Engineer: The target is an EssD-like domain-containing protein (type VII secretion system) from Rotaria sp. Silwood2: MGLSGTVNGKEINKNLFYENANKLEVCHINNDAMGSIKEIYTEPNSKRVQYIYAVIHRRHLDTGSEVSKKCRKILKESYNYVEGDACGHIIARRLGGTGNDIKNLFPQNSQVNNTTYKSMEARVYNHVKSGTGCYTEMHVRLDYDDSNNHSTIEKRPYRIIYLIVFKDAHGQTIRIEADCEENPKSSPTDKLATENVVVLSVSEP

The starting nanobody, with each chain numbered sequentially, is: EVQLVESGGGLVQAGGSLRLSCVASGITIDGSTMAWYRQPPGNERDWVATIGVFKTKYADSVKGRFTVSRDNAKNTLYLQMNSLEPEDTATYYCWDDNHRIWGQGTLVTVSS

Here is the predicted structure of the unmutated complex.
């Protein structure tokens, strides 16, 4: 019952996906103040983003913004930016993701093949564009490697996991997809993201 | 056709409890970010609580007294209100942020 999918051959349900969320602060974003982004979960002290929830409707398509100059500076100075990184959107610009708020941005390895993410973005875009009233609910988890004990809080995620719920106009779940974007600090990993095994989990009333 | 309908409002004495319901039709609320707002007589609509995909947040004035819950099988959002005070007197509205729909409201009056 509820949200579930499979990433790297392992089942992920809502509880496992949000396993770190109990200790976090949530910001619920009213209206379209941050485009399609509806919820941001941050650590209380560091304000490091661990989850984003977005709802992508047709009105959000192609409404996102480029990464602002201010945000580029913050990423490069304060986010464990690695030489050669790009400034990446967590929720894509084409899906209504803002570049004007650091909470939707991360230092992204520019050399990693991101075909899996672009394909996922296209599937979301096409679903939302093609059906009257169709939308998606996009759950995003950022994973951090905190094993380095002699540095400040790591704000560069090593991996981003997506759980995407495709909805019809009445809010019924059509399918659920899971996907993973690896974000190493080096360039030797040049492979597509994890195996995508779509597991539809539908809660019937 | 597509609507949210609140119910359960009424007159209650201070210290009492009420449970508000918000029933959705024409859409499913499963997975939606939803909220309760209230509008005291002659005042602006104030945020009360939001139930998100994992975590619920409450306005400071109601924290510890009010609880939001959801029953997806009944397509219904609830607001349990305990230890009611005269300041809680308002028309209570539910909001579905995913579908951008307001309910029409239910009046709660808390007497001294």
């Amino acid at each position: 019952m509820g949200l579930s999918g499979t990433v790297n051959g392992k089942e992920i349900n809502k509880n496992l996906f949000y396993e770190n969320a109990n200790k976090l602060e949530v910001c619920h974003i009213n209206n379209d103040a941050m485009g399609s982004i509806k919820e941001i979960y941050t650590e209380p002290n560091s304000k490091r983003v661990q989850y984003i929830y977005a709802v992508i409707h047709r009105r959000h398509l192609d409404t996102g913004s480029e990464v602002s100059k201010k945000c580029r500076k913050i990423l490069k100075e304060s986010y464990n930016y690695v030489e050669g990184d790009a400034c990446g959107h967590i929720i894509a610009r084409r899906l209504g993701g803002t570049g004007n708020d650091i909470k939707n941005l991360f230092p992204q390895n520019s050399q990693v093949n991101n075909t899996t993410y672009k394909s996922m973005e296209a599937r979301v875009y096409n679903h939302v564009k093609s059906g009257t009233g169709c939308y998606t609910e996009m759950h995003v988890r950022l994973d951090y490697d905190d094993s380095n004990n002699h540095s400040t809080i790591e704000k560069r995620p090593y991996r981003i996991i997506y759980l995407i719920v495709f909805k019809d106009a009445h809010g019924q779940t059509i399918r659920i997809e899971a996907d993973c974007e690896e974000n190493p600090k080096s360039s030797p990993t040049d492979k597509l993201a994890t195996e995508n095994v779509v597991v539809l989990s539908v809660s019937e009333p | 056709e597509v609507q949210l309908v609140e119910s359960g409002g009424g007159l209650v004495q201070a210290g009492g409890s009420l449970r508000l319901s918000c029933v959705a039709s024409g859409i499913t609320i499963d997975g939606s970010t939803m909220a309760w707002y209230r509008q005291p007589p002659g005042n602006e609509r104030d945020w009360v609580a939001t139930i998100g995909v994992f975590k619920t947040k409450y306005a400071d004035s109601v924290k510890g007294r009010f609880t939001v819950s959801r029953d997806n099988a009944k397509n219904t959002l609830y607001l349990q209100m305990n230890s009611l005070e005269p300041e809680d007197t308002a028309t209570y509205y539910c909001w579905d942020d995913n579908h951008r729909i307001w309910g029409q409201g239910t009046l709660v009056t808390v007497s001294s």

Where does it sit?

Analyst: The structures and binding effects here are all computed, not measured. CDR2 lies across target strands carrying V26, H28, E39, Y41 and Y53, with Y18 alongside. CDR3 reaches the target's D32, K38, R59 and Y135, and CDR1 meets its loop at H170 and G171.

Engineer: What do G52→S in CDR2 and N98→I in CDR3 do?

Analyst: The variant is a much poorer predicted binder, with no reliable pose. G52 only grazes the target's H28 and E39, while N98 hydrogen-bonds to target Y53 and E137. Isoleucine cannot make those side-chain bonds, though either mutation could be responsible.

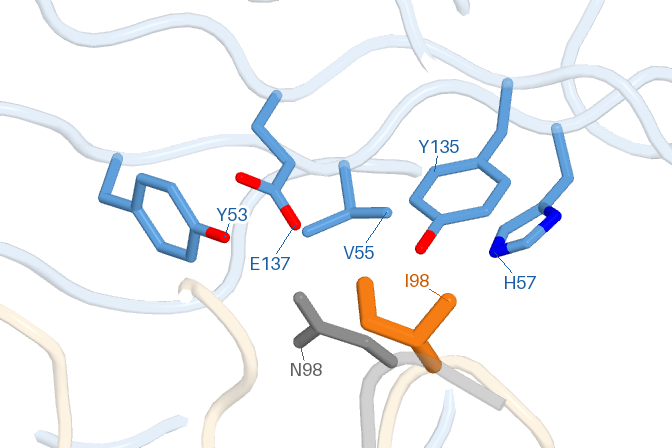
N98→I overlaid on the parent pose near target Y53 and E137, with the old side chain gray, the new one orange and target residues blue. In every panel, a dashed line is a polar contact in that particular model; only those that persist from model to model count as bonds in the text.

Engineer: And G26→A in CDR1 with G52→R?

Analyst: It is predicted to bind far more weakly, and no dependable pose emerges. G26 hardly reaches the target's H170. Arginine may be hard to accommodate beside target H28 and E39, but that is a guess.

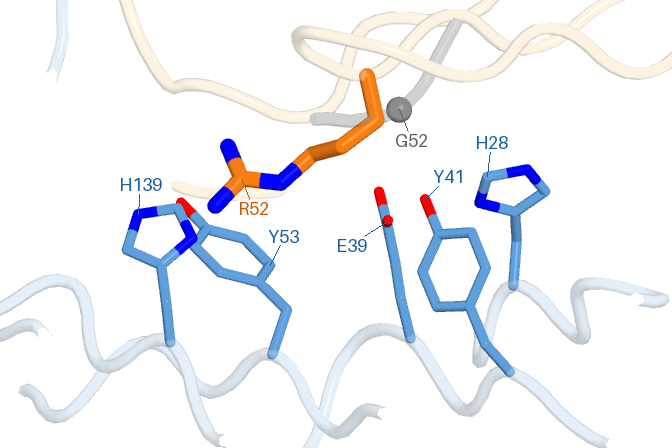
G52→R overlaid on the parent pose near target H28 and E39.

Engineer: How about G52→L with H99→F in CDR3?

Analyst: This is a better predicted binder and becomes the parent sequence. Leucine fills space against the target's V26, H28 and E39. Phenylalanine gives up histidine's hydrogen bond to target Y135 but rests against that ring and H170. Added nonpolar contact at either position could explain the gain.

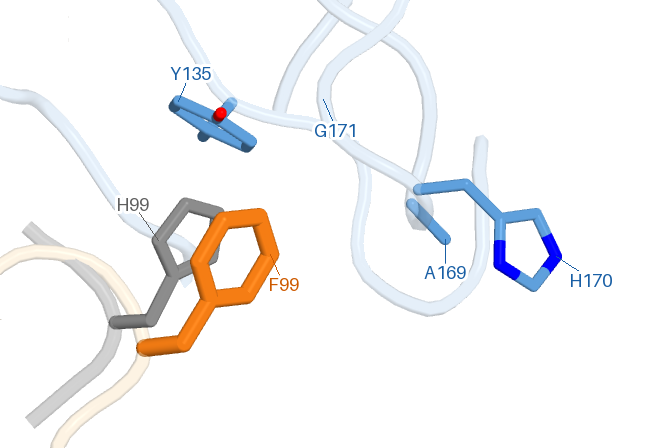
H99→F beside target Y135 and H170.

Engineer: What about V53→Y and F54→K, both in CDR2?

Analyst: Predicted binding is much weaker, without a credible pose. V53 nestles among the target's Y18, E39, Y53 and H139, and F54 lies against its Y18, A21 and Y41. Tyrosine may crowd the first site, and lysine brings charge to the largely nonpolar second.

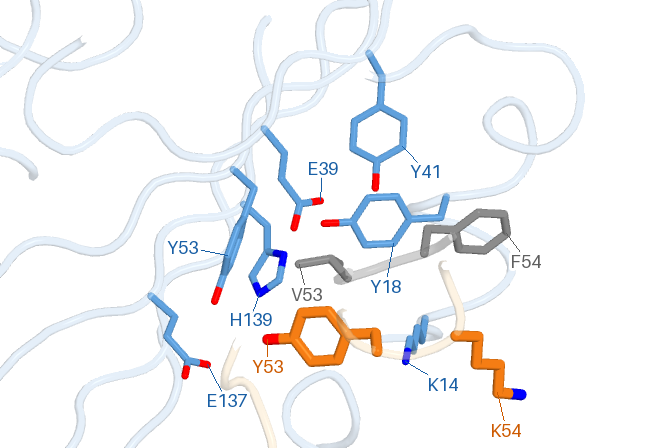
V53→Y and F54→K overlaid on the parent pose near target Y18, E39 and Y41.

Engineer: Suppose we take T28→N in CDR1 with V53→L?

Analyst: The variant is predicted to bind more tightly, so both mutations enter the parent sequence. N28 keeps threonine's contacts with target H170 and G171 but loses a hydrogen bond to Q172. L53 keeps the backbone bond to target E39 while touching fewer residues than valine. These contacts don't explain the improvement.

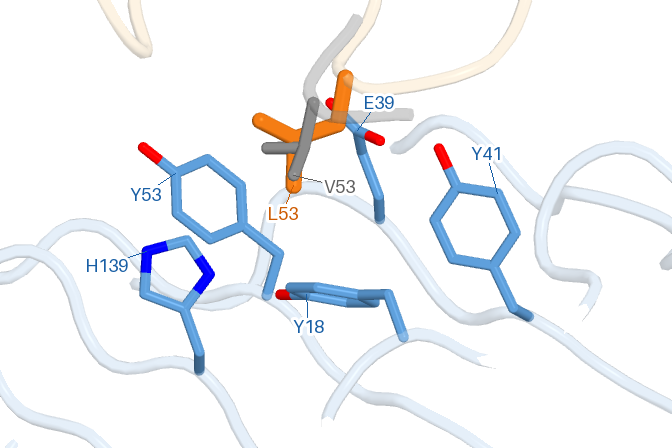
V53→L among target Y18, E39 and Y53.

Engineer: What happens with I27→N in CDR1 and L52→S?

Analyst: That gives a far poorer predicted binder with an uncertain pose. Serine cannot match leucine's coverage of target V26, H28 and E39. I27 scarcely meets the target, so any harm there might come through the loop's own shape.

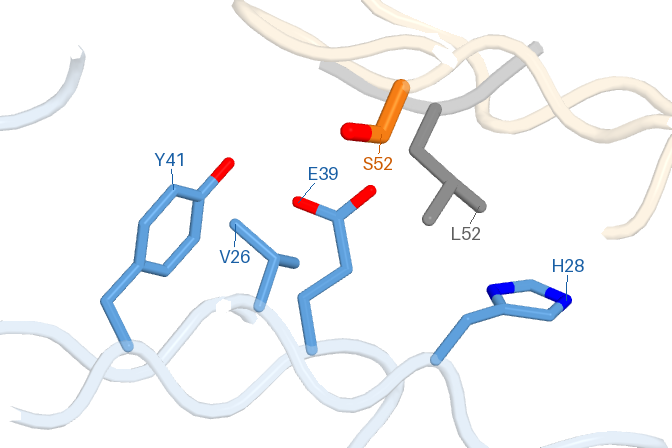
L52→S near target V26, H28 and E39.

Engineer: And L53→I with R100→G in CDR3?

Analyst: It is predicted to bind much more weakly, with no settled pose. Glycine removes R100's salt bridge to target D32. Isoleucine also reshapes the side chain facing target E39 and Y53, so the blame cannot be assigned.

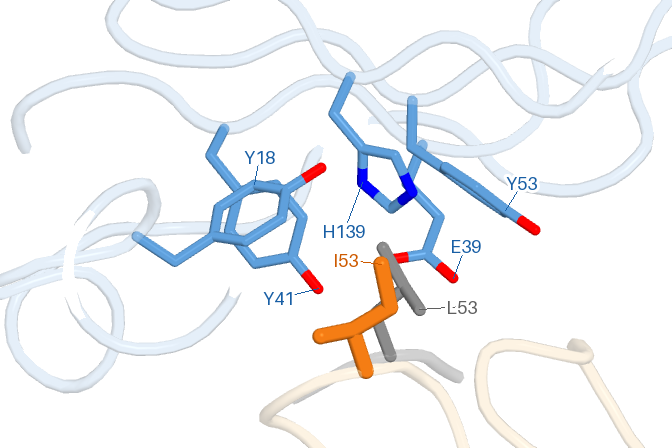
L53→I near target E39 and Y53.

Engineer: How does L52→S fare with D97→W in CDR3?

Analyst: The pair makes a much poorer predicted binder, again lacking a trustworthy pose. Besides shrinking residue 52, it replaces D97's salt bridge to target K38 with a bulky neutral ring.

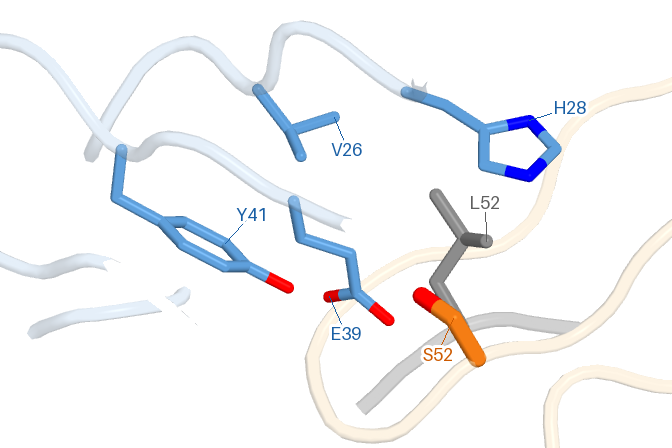
L52→S overlaid on the parent pose near target V26, H28 and E39.

Engineer: What of L53→Y with D97→H?

Analyst: Binding is predicted to be far weaker, and the placement is unresolved. Histidine lacks the negative charge that pairs with target K38, and tyrosine may be too large for leucine's place against target E39 and Y53.

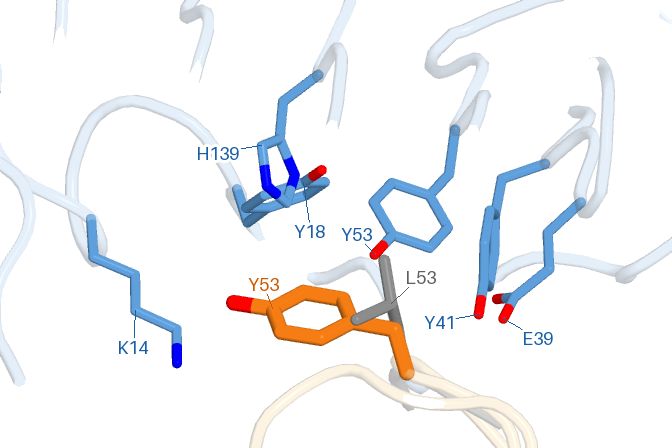
L53→Y overlaid on the parent pose near target E39 and Y53.

Engineer: And L52→G with F54→T?

Analyst: This variant is a better predicted binder and takes over as the parent sequence. T54 still touches the target's Y18, A21 and Y41, and bonds to Y41 through its hydroxyl, where phenylalanine uses its backbone. G52 surrenders leucine's contacts, while binder T50 regains target H28 and binder K55 bonds to the backbone of target A21. The loop may simply settle better; evidently bulk at 52 is not required.

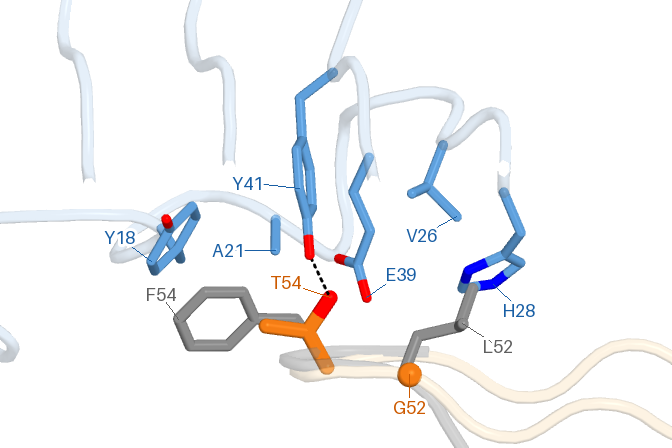
F54→T and L52→G beside target Y18, A21, H28 and Y41.

Engineer: What do T54→V and D97→R give?

Analyst: A far poorer predicted binder, with no convincing pose. Valine has threonine's shape without the hydroxyl that bonds to target Y41. D97 touches target N30, bonds to the N31 backbone and pairs with K38, which arginine would probably repel.

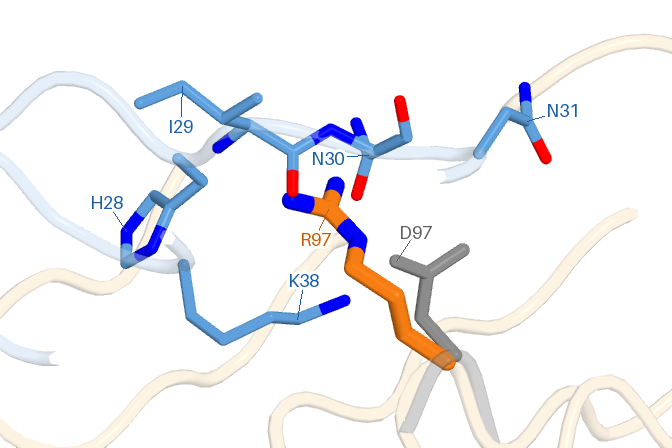
D97→R overlaid on the parent pose near target N30, N31 and K38.

Engineer: And T54→F with D97→S?

Analyst: It is predicted to bind more weakly. F54 touches the same target residues as threonine, returning to a backbone bond with Y41. S97 reaches target K38 with a hydrogen bond in place of the salt bridge. Losing the charge pair plausibly costs something, as may undoing T54.

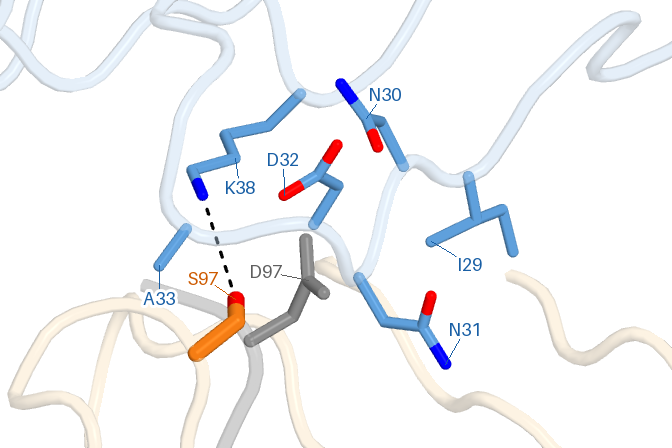
D97→S beside target N31 and K38.

Engineer: How about N28→H with D97→E?

Analyst: The result is a poorer predicted binder. The new histidine adds contacts with target H170 and Q172, and glutamate keeps the salt bridge to target K38. However, the longer acid comes close to target D32, and that repulsion may outweigh the additions.

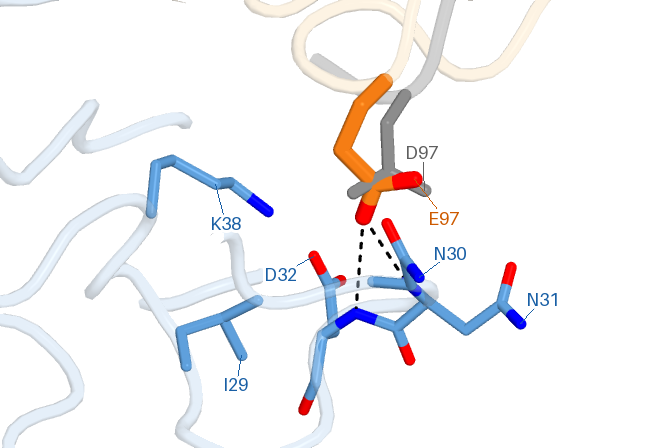
D97→E beside target D32 and K38.

Engineer: What about G31→F in CDR1 with R100→Y?

Analyst: This one is predicted to bind far more weakly. F31 keeps the backbone bond to target Y53 and adds contact with target L3, K14 and E137. Y100 hydrogen-bonds to target N31 and D32 and relieves the like-charge approach to R59, but forfeits the D32 salt bridge. That loss, or strain from replacing glycine, may matter more than the new contacts.

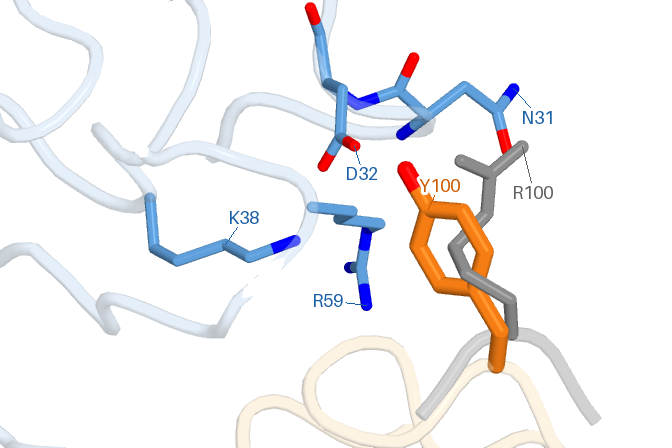
R100→Y beside target N31, D32 and R59.

Engineer: And L53→I with F99→Y?

Analyst: It is a much poorer predicted binder. I53 makes the same contacts as leucine. Y99 gains hydrogen bonds to target Y135 and the G171 backbone but leaves H57, and binder N98 loses its backbone bond to target R59. CDR3 may be displaced, though the contacts hardly account for so large a drop.

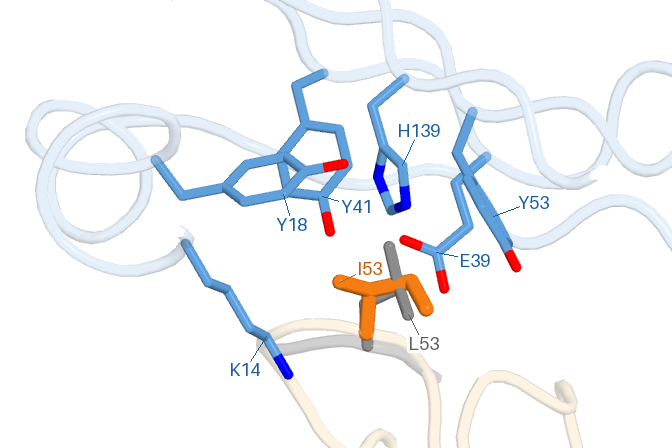
L53→I among target Y18, E39 and Y53.

Engineer: What follows from D30→K in CDR1 and F99→I?

Analyst: Much weaker predicted binding, with no reliable placement. D30 only brushes target E137, whereas F99 lies against target H57 and Y135. Isoleucine may fit those rings less well than a flat side chain, although the charge reversal could also contribute.

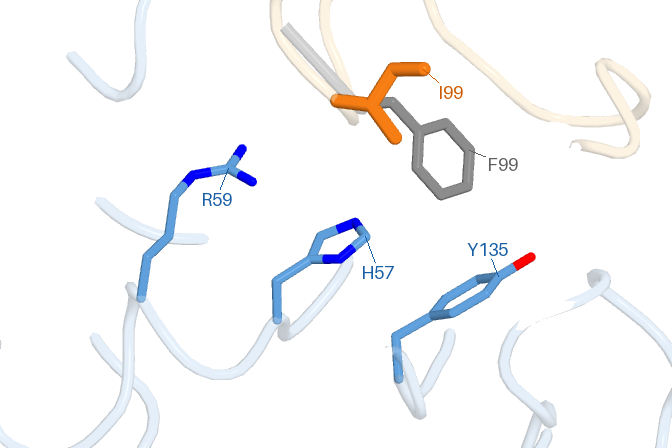
F99→I overlaid on the parent pose near target H57 and Y135.

Engineer: And D97→E with F99→T?

Analyst: The variant is a far poorer predicted binder, and its pose is doubtful. It lengthens the acid facing target K38 and removes the ring beside target H57 and Y135. D97→E does less badly alongside N28→H, which tentatively implicates the lost ring.

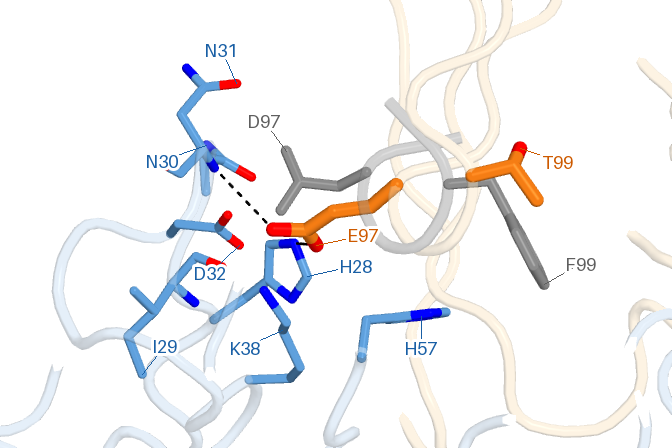
D97→E and F99→T near target D32, K38 and H57.

Engineer: Which design comes out best overall?

Analyst: The one carrying T28→N, V53→L, F54→T and H99→F, with glycine restored at 52. It is a far better predicted binder than the start, with a confidently modelled interface: EVQLVESGGGLVQAGGSLRLSCVASGINIDGSTMAWYRQPPGNERDWVATIGLTKTKYADSVKGRFTVSRDNAKNTLYLQMNSLEPEDTATYYCWDDNFRIWGQGTLVTVSS

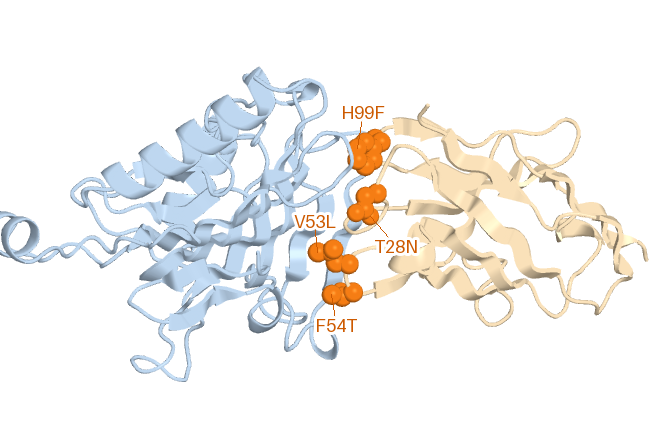
The final complex, with the target pale blue, the binder pale orange and side chains differing from the start as orange spheres.

Engineer: So what does this target want from a binder?

Analyst: Every variant pairs two mutations, so single-position preferences are inferences. In CDR2, the predictions favor leucine at 53 against target Y18, E39 and Y53, and threonine at 54 bonding to target Y41. Glycine or leucine suits 52, and binder K55 and K57 hold the target backbone at A21, L24 and V26. In CDR1, they favor N28 beside target G171 and keeping G31.

In CDR3, they favor aspartate at 97 for target K38, asparagine at 98, phenylalanine at 99 against target H57 and Y135, and arginine at 100 for target D32. They argue against serine or arginine at 52, tyrosine or isoleucine at 53, lysine or valine at 54, losing the ring or adding a hydroxyl at 99, and trading either salt bridge for extra neutral contacts.